The starting design is a 116-residue nanobody that sits against an SH3 domain-containing protein from Cyanobacteriota, using its framework as well as its CDR loops. All structures here are computer models, and every effect on binding is predicted from them rather than measured.

Target: MAFLVPMPAAQAQTPVLDLCPQATWTRGFNIGEFIPINPSQYWQSEVMTATPLRRSYGYEGEVVSTLSAGARLTIRGEVWDAGCNQWMAVEINGSRQFVHGHALRKL

Starting design: EVKLVESGGGLVQPGGSLRLSCAASGSTISSWRMGWYRQTPGKQRDLVADIKSDGRTRYGDSVKGRFTISRDNTKNTVYLQMNSLKPEDTAVYYCYGLDSDDRDYWGQGTQVTVSS

Predicted structure:
Amino acid sequence: MAFLVPMPAAQAQTPVLDLCPQATWTRGFNIGEFIPINPSQYWQSEVMTATPLRRSYGYEGEVVSTLSAGARLTIRGEVWDAGCNQWMAVEINGSRQFVHGHALRKL
Amino acid sequence: EVKLVESGGGLVQPGGSLRLSCAASGSTISSWRMGWYRQTPGKQRDLVADIKSDGRTRYGDSVKGRFTISRDNTKNTVYLQMNSLKPEDTAVYYCYGLDSDDRDYWGQGTQVTVSS
């Protein structure tokens, strides 16, 4: 009780490439950190199979709805978790939300 | 409407220096994570530098020791001082901002060309 573990700072300093070496485009970014895509590189994606849309990245992120197969999304960035899952960031009605990258195909 | 406007790009010889500015309007950026990203042909994203609201900075490996990011909150502006420029620094440089909700904002980009 006398000590609080400063979990966010310790996790924020682990490079994506240390845990996920194949994700070479993430150089300079840490696990849990938002990696933006500039507008010239935004891409369209399509949901391949029904998948949760989450308020926060990661499997522990609160599910806010389920995206149907065929839904189209503009990808604005990504976050990587410590399990080497890529979480794609989208903007829905002005809110940043996340979907697992394996559920999407690039259009 | 929030706008980020870059300036200071151009043509420079190897070994030269250039200072980029990113002026923000439509919101105060003092609490934002601000940064510079560059796009070169055939390469994916390349983080150049960013600066957090508390002043902590981060640099891409290829620019450490040569580039310095800074902010002047009284002018609502972020700067990138680029020294010892090399041909591989040739790119379009984009200013970006992330507000307290991690909503992203981007400038239009400014071309930097390093050529002899």

Residues are numbered sequentially along each chain, not by an antibody scheme. The binder's Tyr96, Leu98 and Trp106 cover a largely nonpolar target stretch from Phe34 to Pro39, while binder Arg33 and Arg58 form salt bridges with target Glu33. In CDR3, Arg103 pairs with target Glu91, and Asp104 with target Arg76 and Arg96. Each round makes its swaps on the template, the best design so far.

## Round 1

In the Asp102Val + Asp104Asn variant, the binder's predicted hold is far weaker. In the template, Asp102 makes a backbone hydrogen bond to target Arg96, and Asp104 supplements its salt bridges with a hydrogen bond to target Tyr42. The variant has no reliable placement, possibly because neutral asparagine cannot balance the target's arginines.

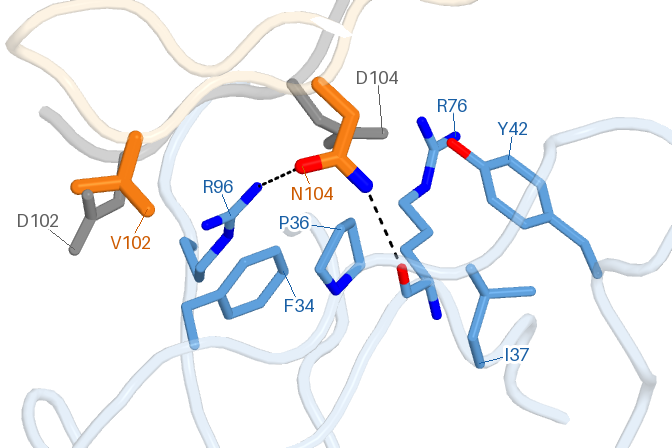
Asp102Val + Asp104Asn near target Tyr42, Arg76 and Arg96, with old side chains gray, new ones orange and target residues blue. Only one of the repeated predictions is pictured each time, with dashes for its possible hydrogen bonds; the text follows the consensus of the predictions, so the two can differ.

## Round 2

Assessed with Asp101Phe + Asp104Thr, the binder is predicted to fall far short of the template and cannot be placed with confidence. CDR3's Asp101 only grazes target Arg96, so losing the charge of Asp104 seems the likelier cause.

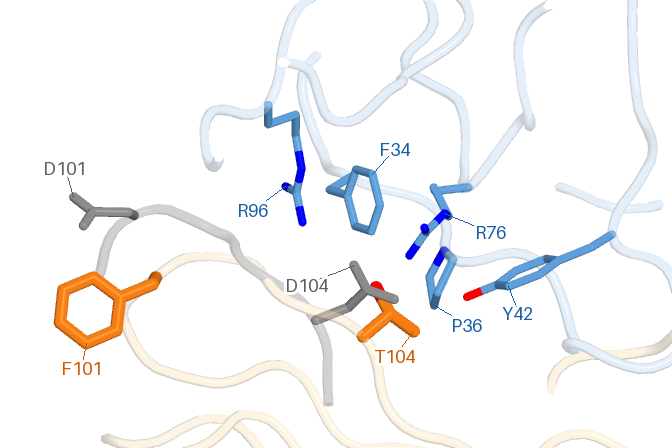
Asp101Phe + Asp104Thr beside target Tyr42, Arg76 and Arg96.

## Round 3

The Arg33Met + Arg103Lys variant's modelled grip is much looser. Methionine cannot reproduce the salt bridge of CDR1's Arg33, which also hydrogen-bonds to the backbone of target Phe34. Lysine stays positive but has less reach toward target Glu91. With the pose uncertain, neither swap can be singled out.

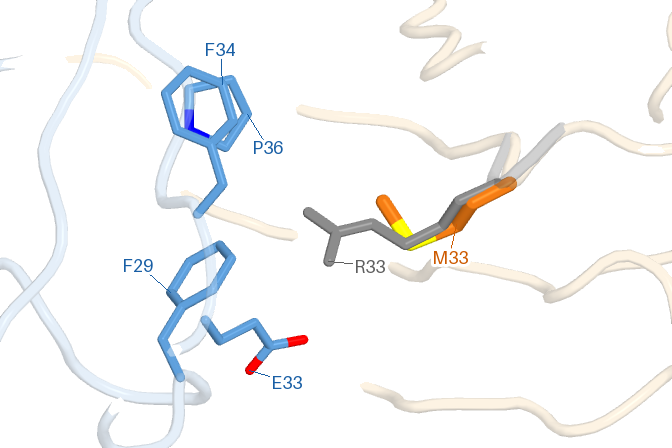
Arg33Met, overlaid on the template's pose, with target Glu33 and Phe34.

## Round 4

Should the binder carry Arg58Tyr + Asp104Gly, its affinity is expected to fall sharply. The swaps remove CDR2's positive partner for target Glu33 and CDR3's negative partner for the target arginines. No dependable pose emerges, and either loss could contribute.

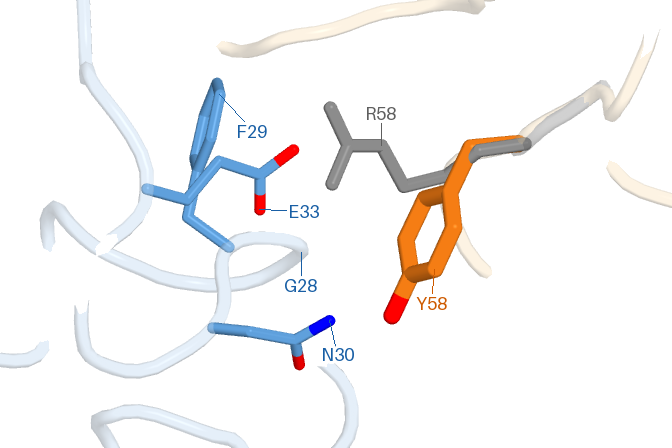
Arg58Tyr, overlaid on the template's pose, with target Gly28, Phe29 and Glu33.

## Round 5

Owing to Asp101Tyr + Asp104Asn, the modelled complex weakens greatly and its geometry becomes uncertain. Binder position 101 is peripheral, and asparagine closely matches the shape of Asp104, which again suggests that charge matters beside the target arginines.

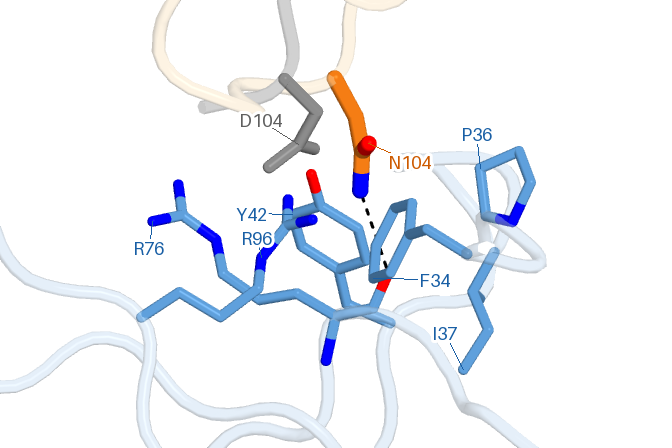
Asp104Asn among target Tyr42, Arg76 and Arg96.

## Round 6

In the Tyr96Lys + Leu98Asp variant, the computed hold is far weaker. The original CDR3 residues rest on target Pro36 and Phe34, respectively. Burying charges against such nonpolar rings is costly, which may be why no convincing pose appears.

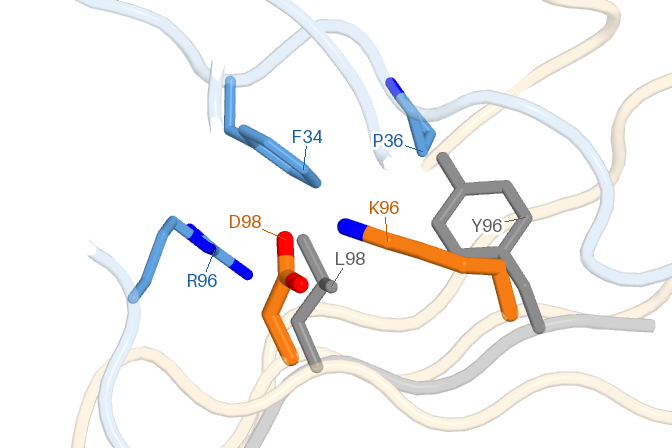
Tyr96Lys + Leu98Asp facing target Phe34 and Pro36.

## Round 7

With Tyr96Phe + Arg103Gln, the binder is predicted to underperform the template. Phenylalanine still meets target Pro36, but glutamine gives up the salt bridge to target Glu91 and merely brushes Arg76 and Arg96. Binder Asp104 gains contact with target Phe34, while hydrogen bonds to target Tyr42 and the Phe34 backbone disappear. The polar losses probably dominate.

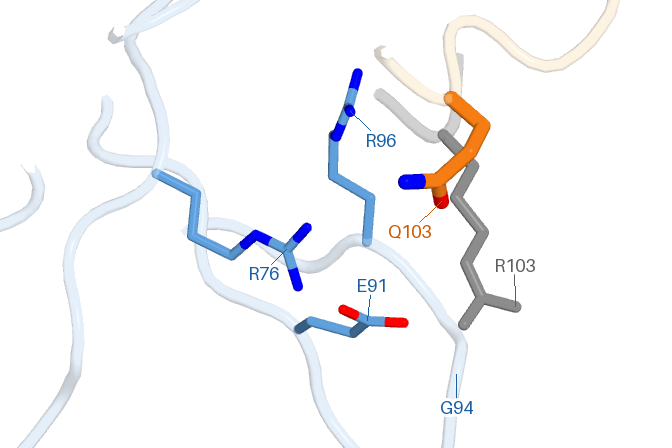
Arg103Gln with target Arg76, Glu91 and Arg96.

## Round 8

The Asp101Phe + Asp102Glu variant's predicted grip is looser than the template's. Phenylalanine finds no lasting partner, and glutamate keeps the backbone hydrogen bond to target Arg96. These small contact changes do not explain the decline.

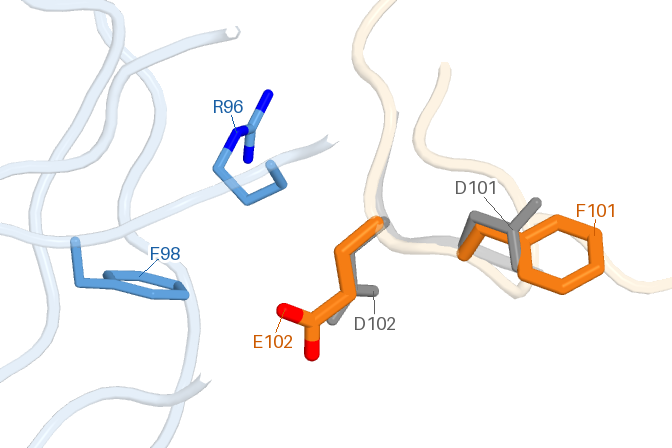
Asp101Phe + Asp102Glu near target Arg96 and Phe98.

## Round 9

Should the binder carry Ser31Thr + Arg103Asp, its affinity is expected to fall. CDR1 position 31 makes no persistent contact before or after. Aspartate at 103 loses the bridge to target Glu91 and only skims Arg96, while binder Asp104 loses its bond to target Tyr42. The charge reversal is the more plausible cause.

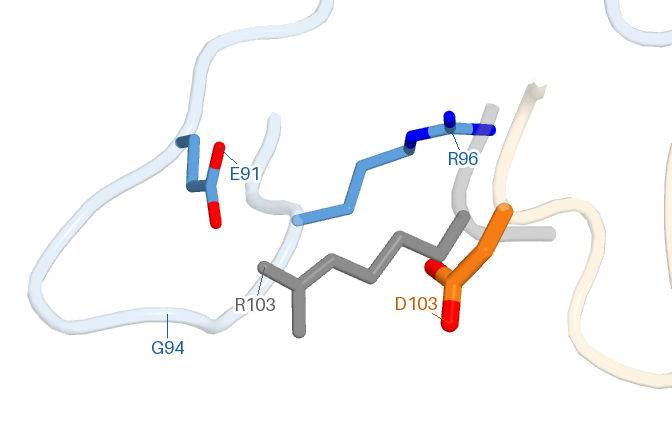
Arg103Asp beside target Glu91 and Arg96.

## Round 10

Owing to Arg33Phe + Arg103Tyr, the computed complex weakens severely, leaving no trustworthy pose. Aromatic rings offer bulk, but cannot replace the arginines' salt bridges to target Glu33 and Glu91.

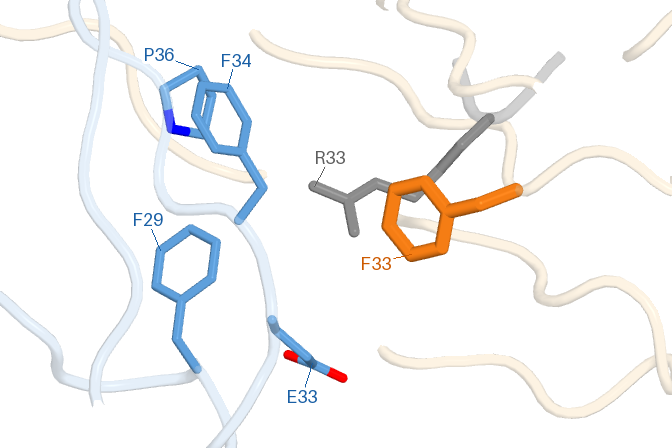
Arg33Phe near target Phe29, Glu33 and Phe34.

## Round 11

In the Arg103Lys + Asp104Ser variant, the predicted hold is much weaker and the placement unresolved. Lysine could in principle still pair with target Glu91, whereas small, neutral serine seems a poor match for target Arg76 and Arg96.

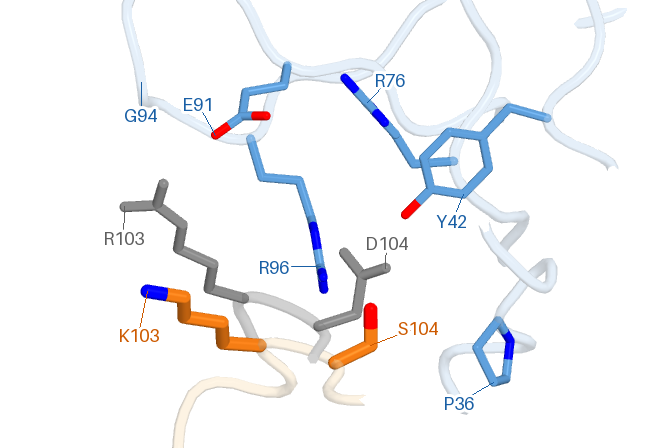
Arg103Lys + Asp104Ser with target Arg76, Glu91 and Arg96.

## Round 12

Modelled with Asp99Phe + Asp104Ser, the binder trails the template badly and has no clear pose. CDR3's Asp99 has no stable target contact to lose, so suspicion falls again on the Asp104 salt bridges, although a change in loop shape is also possible.

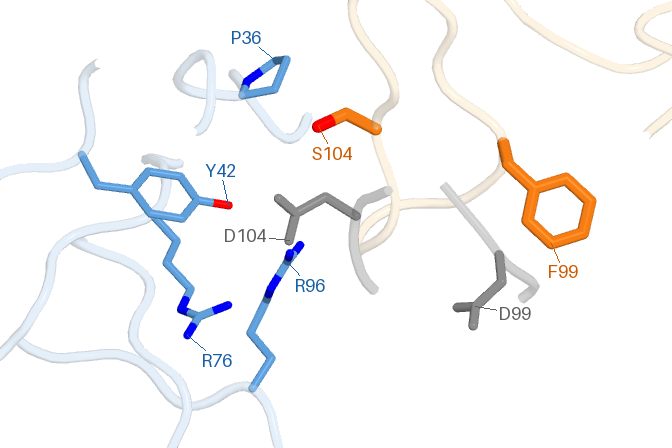
Asp99Phe + Asp104Ser near target Tyr42, Arg76 and Arg96.

## Round 13

The Leu98Trp + Asp104Tyr variant's computed grip is far looser. Larger rings replace both the leucine against target Phe34 and the aspartate beside the target arginines. Crowding may compound the lost charge, but the pose is too uncertain to tell.

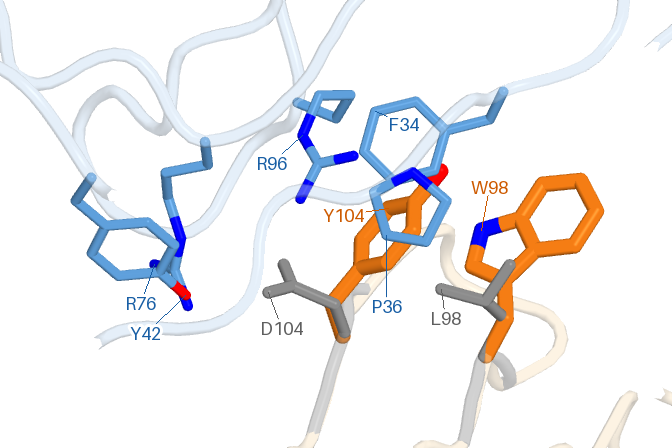
Leu98Trp + Asp104Tyr, overlaid on the template's pose, with target Phe34, Arg76 and Arg96.

## Round 14

Should the binder carry Asp102Arg + Arg103Asn, its affinity is predicted to drop steeply. No reliable pose results, perhaps because a positive charge arrives near target Arg96 just as target Glu91 loses its partner.

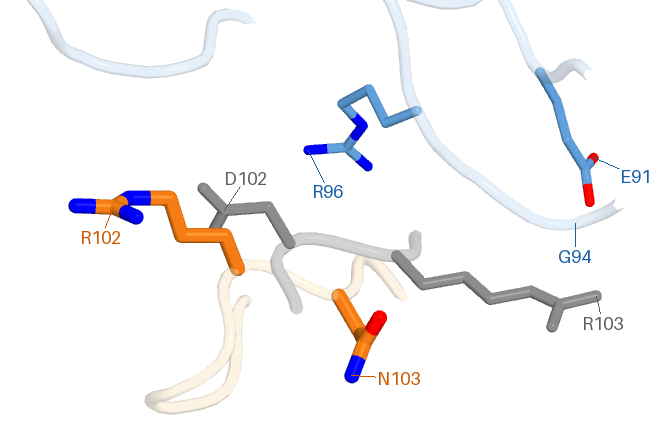
Asp102Arg + Arg103Asn beside target Glu91 and Arg96.

## Round 15

Owing to Arg33Thr + Asp102Asn, the modelled complex weakens greatly and has no settled arrangement. Threonine cannot keep the salt bridge to target Glu33, and asparagine, at the position whose backbone bonds to target Arg96, apparently offers nothing in return. The starting design remains the template.

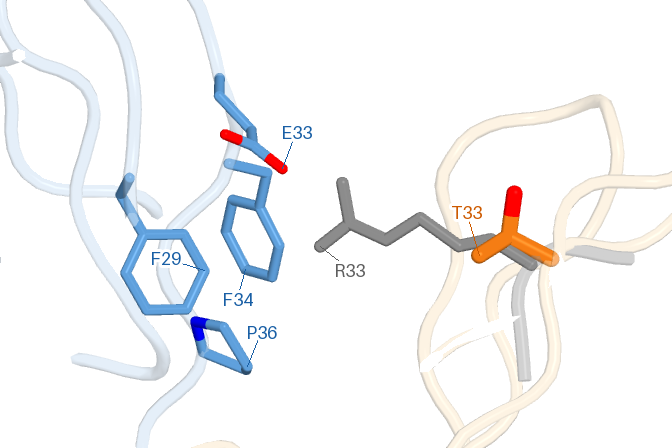
Arg33Thr with target Glu33 and Phe34.

## Round 16

In the Arg33Asn + Asp102Tyr variant, the predicted hold is stronger. Asn33 gives up the arginine's contacts. Tyr102, however, keeps the backbone bond to target Arg96, hydrogen-bonds to the backbone of target Gly32, and nestles among target Phe34, Tyr57, Val79 and Phe98. Filling this largely aromatic patch probably outweighs the loss, though neither swap is tested alone.

The pose also shifts. Binder Arg103 gains a hydrogen bond to the backbone of target Gly94, and binder Asp104 meets target Phe34, while the framework loses its links to target Phe29, Gln41 and Glu78 from Leu47, Gln39 and Arg45. Both swaps enter the template.

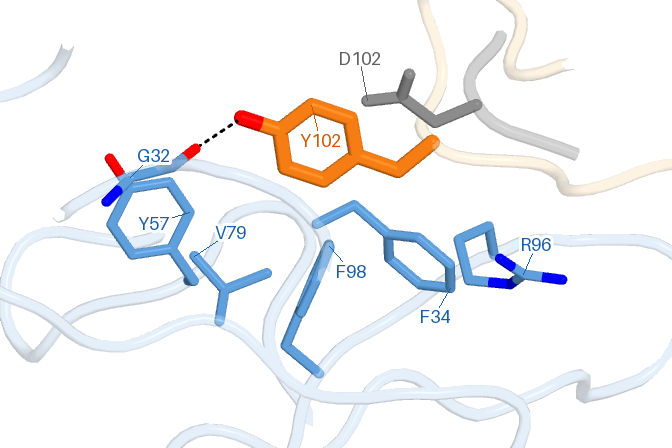
Asp102Tyr among target Gly32, Phe34, Tyr57, Val79 and Phe98.

## Round 17

Assessed with Arg58Leu + Tyr96Phe, the binder is predicted to perform far below the new template. Leucine touches target Gly28 but loses arginine's hydrogen bond to that backbone and its salt bridge to target Glu33. Phenylalanine keeps target Pro36 and adds Phe34. Binder Arg56 now pairs with target Glu33, binder Asp50 no longer sits close to that like charge, and binder Leu47 regains target Phe29. These gains apparently cannot offset the losses at position 58.

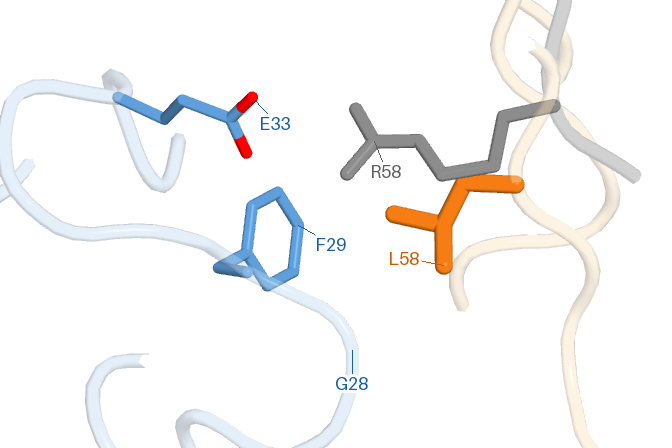
Arg58Leu near target Gly28, Phe29 and Glu33.

## Round 18

The Arg58Lys + Tyr96Trp variant's modelled grip is tighter than the template's. Lysine preserves the bonds to target Gly28 and Glu33, while the broader tryptophan ring extends from target Pro36 onto Phe34. The extra nonpolar coverage with charge retained may explain the gain, even though binder Asp104 loses its bridge to target Arg76. Both swaps are carried forward.

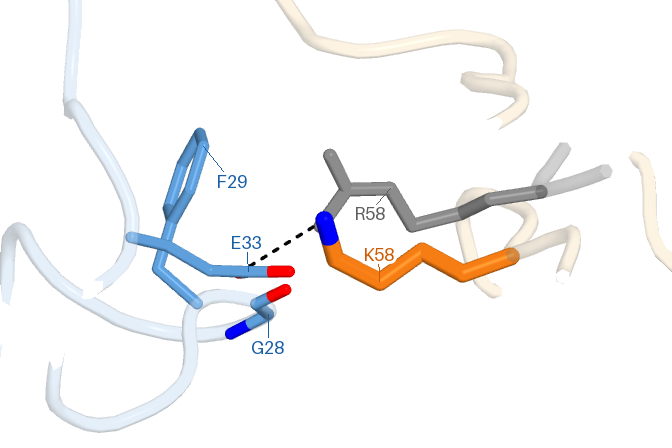
Arg58Lys near target Gly28, Phe29 and Glu33.

## Round 19

Should the binder carry Arg56Tyr + Leu98Trp, its affinity is expected to fall sharply. In the template, CDR2's Arg56 lies against target Ala10, and binder Leu98 against target Phe34. The variant cannot be positioned reliably. Tryptophan may be too large here, as suspected in round 13, but the CDR2 swap could also be responsible.

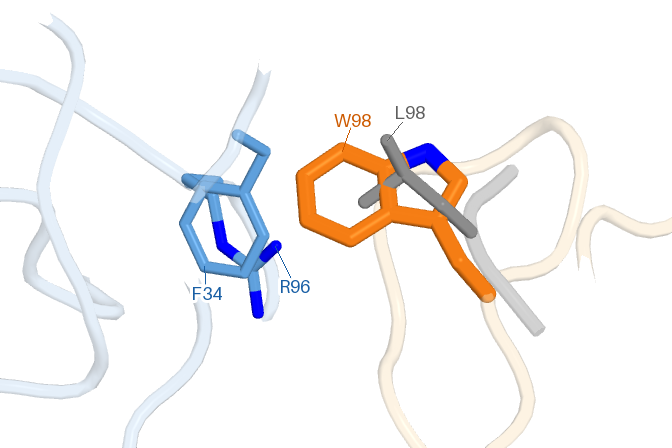
Leu98Trp beside target Phe34 and Arg96.

## The final design

The best design carries Arg33Asn + Arg58Lys + Tyr96Trp + Asp102Tyr. Its interface is modelled with confidence, and it is predicted to bind far better than the start.

Final design: EVKLVESGGGLVQPGGSLRLSCAASGSTISSWNMGWYRQTPGKQRDLVADIKSDGRTKYGDSVKGRFTISRDNTKNTVYLQMNSLKPEDTAVYYCWGLDSDYRDYWGQGTQVTVSS

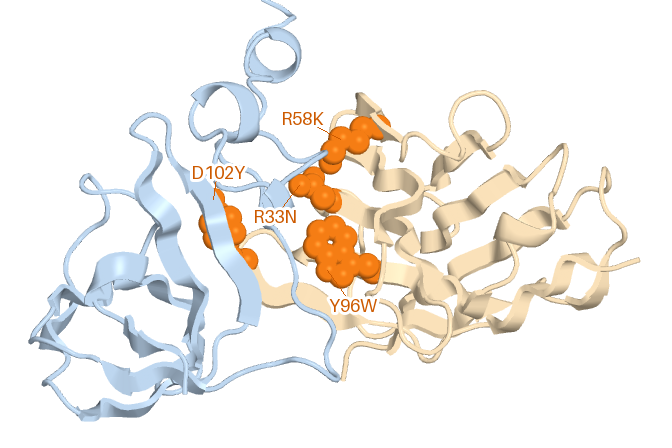
The final complex, with the target pale blue, the binder pale orange and side chains that differ from the start as orange spheres.

The predictions favor a nonpolar core around target Phe34 and Pro36, built from binder Trp96, a moderately sized Leu98, and framework Tyr37 and Trp106. They also favor tyrosine at binder position 102, reaching target Phe34, Tyr57 and Phe98. Around this core they prefer complementary charges: a positive residue at 58 for target Glu33, arginine at 103 for target Glu91, and aspartate at 104 for target Arg96.

Because every swap is paired, individual roles remain inferences. Within that limit, the predictions argue against replacing binder Arg103 or Asp104, neutralizing position 58, placing charges at 96 and 98, or enlarging 98 to tryptophan. Giving up binder Arg33 is favored only where asparagine replaces it and Tyr102 supplies new contacts.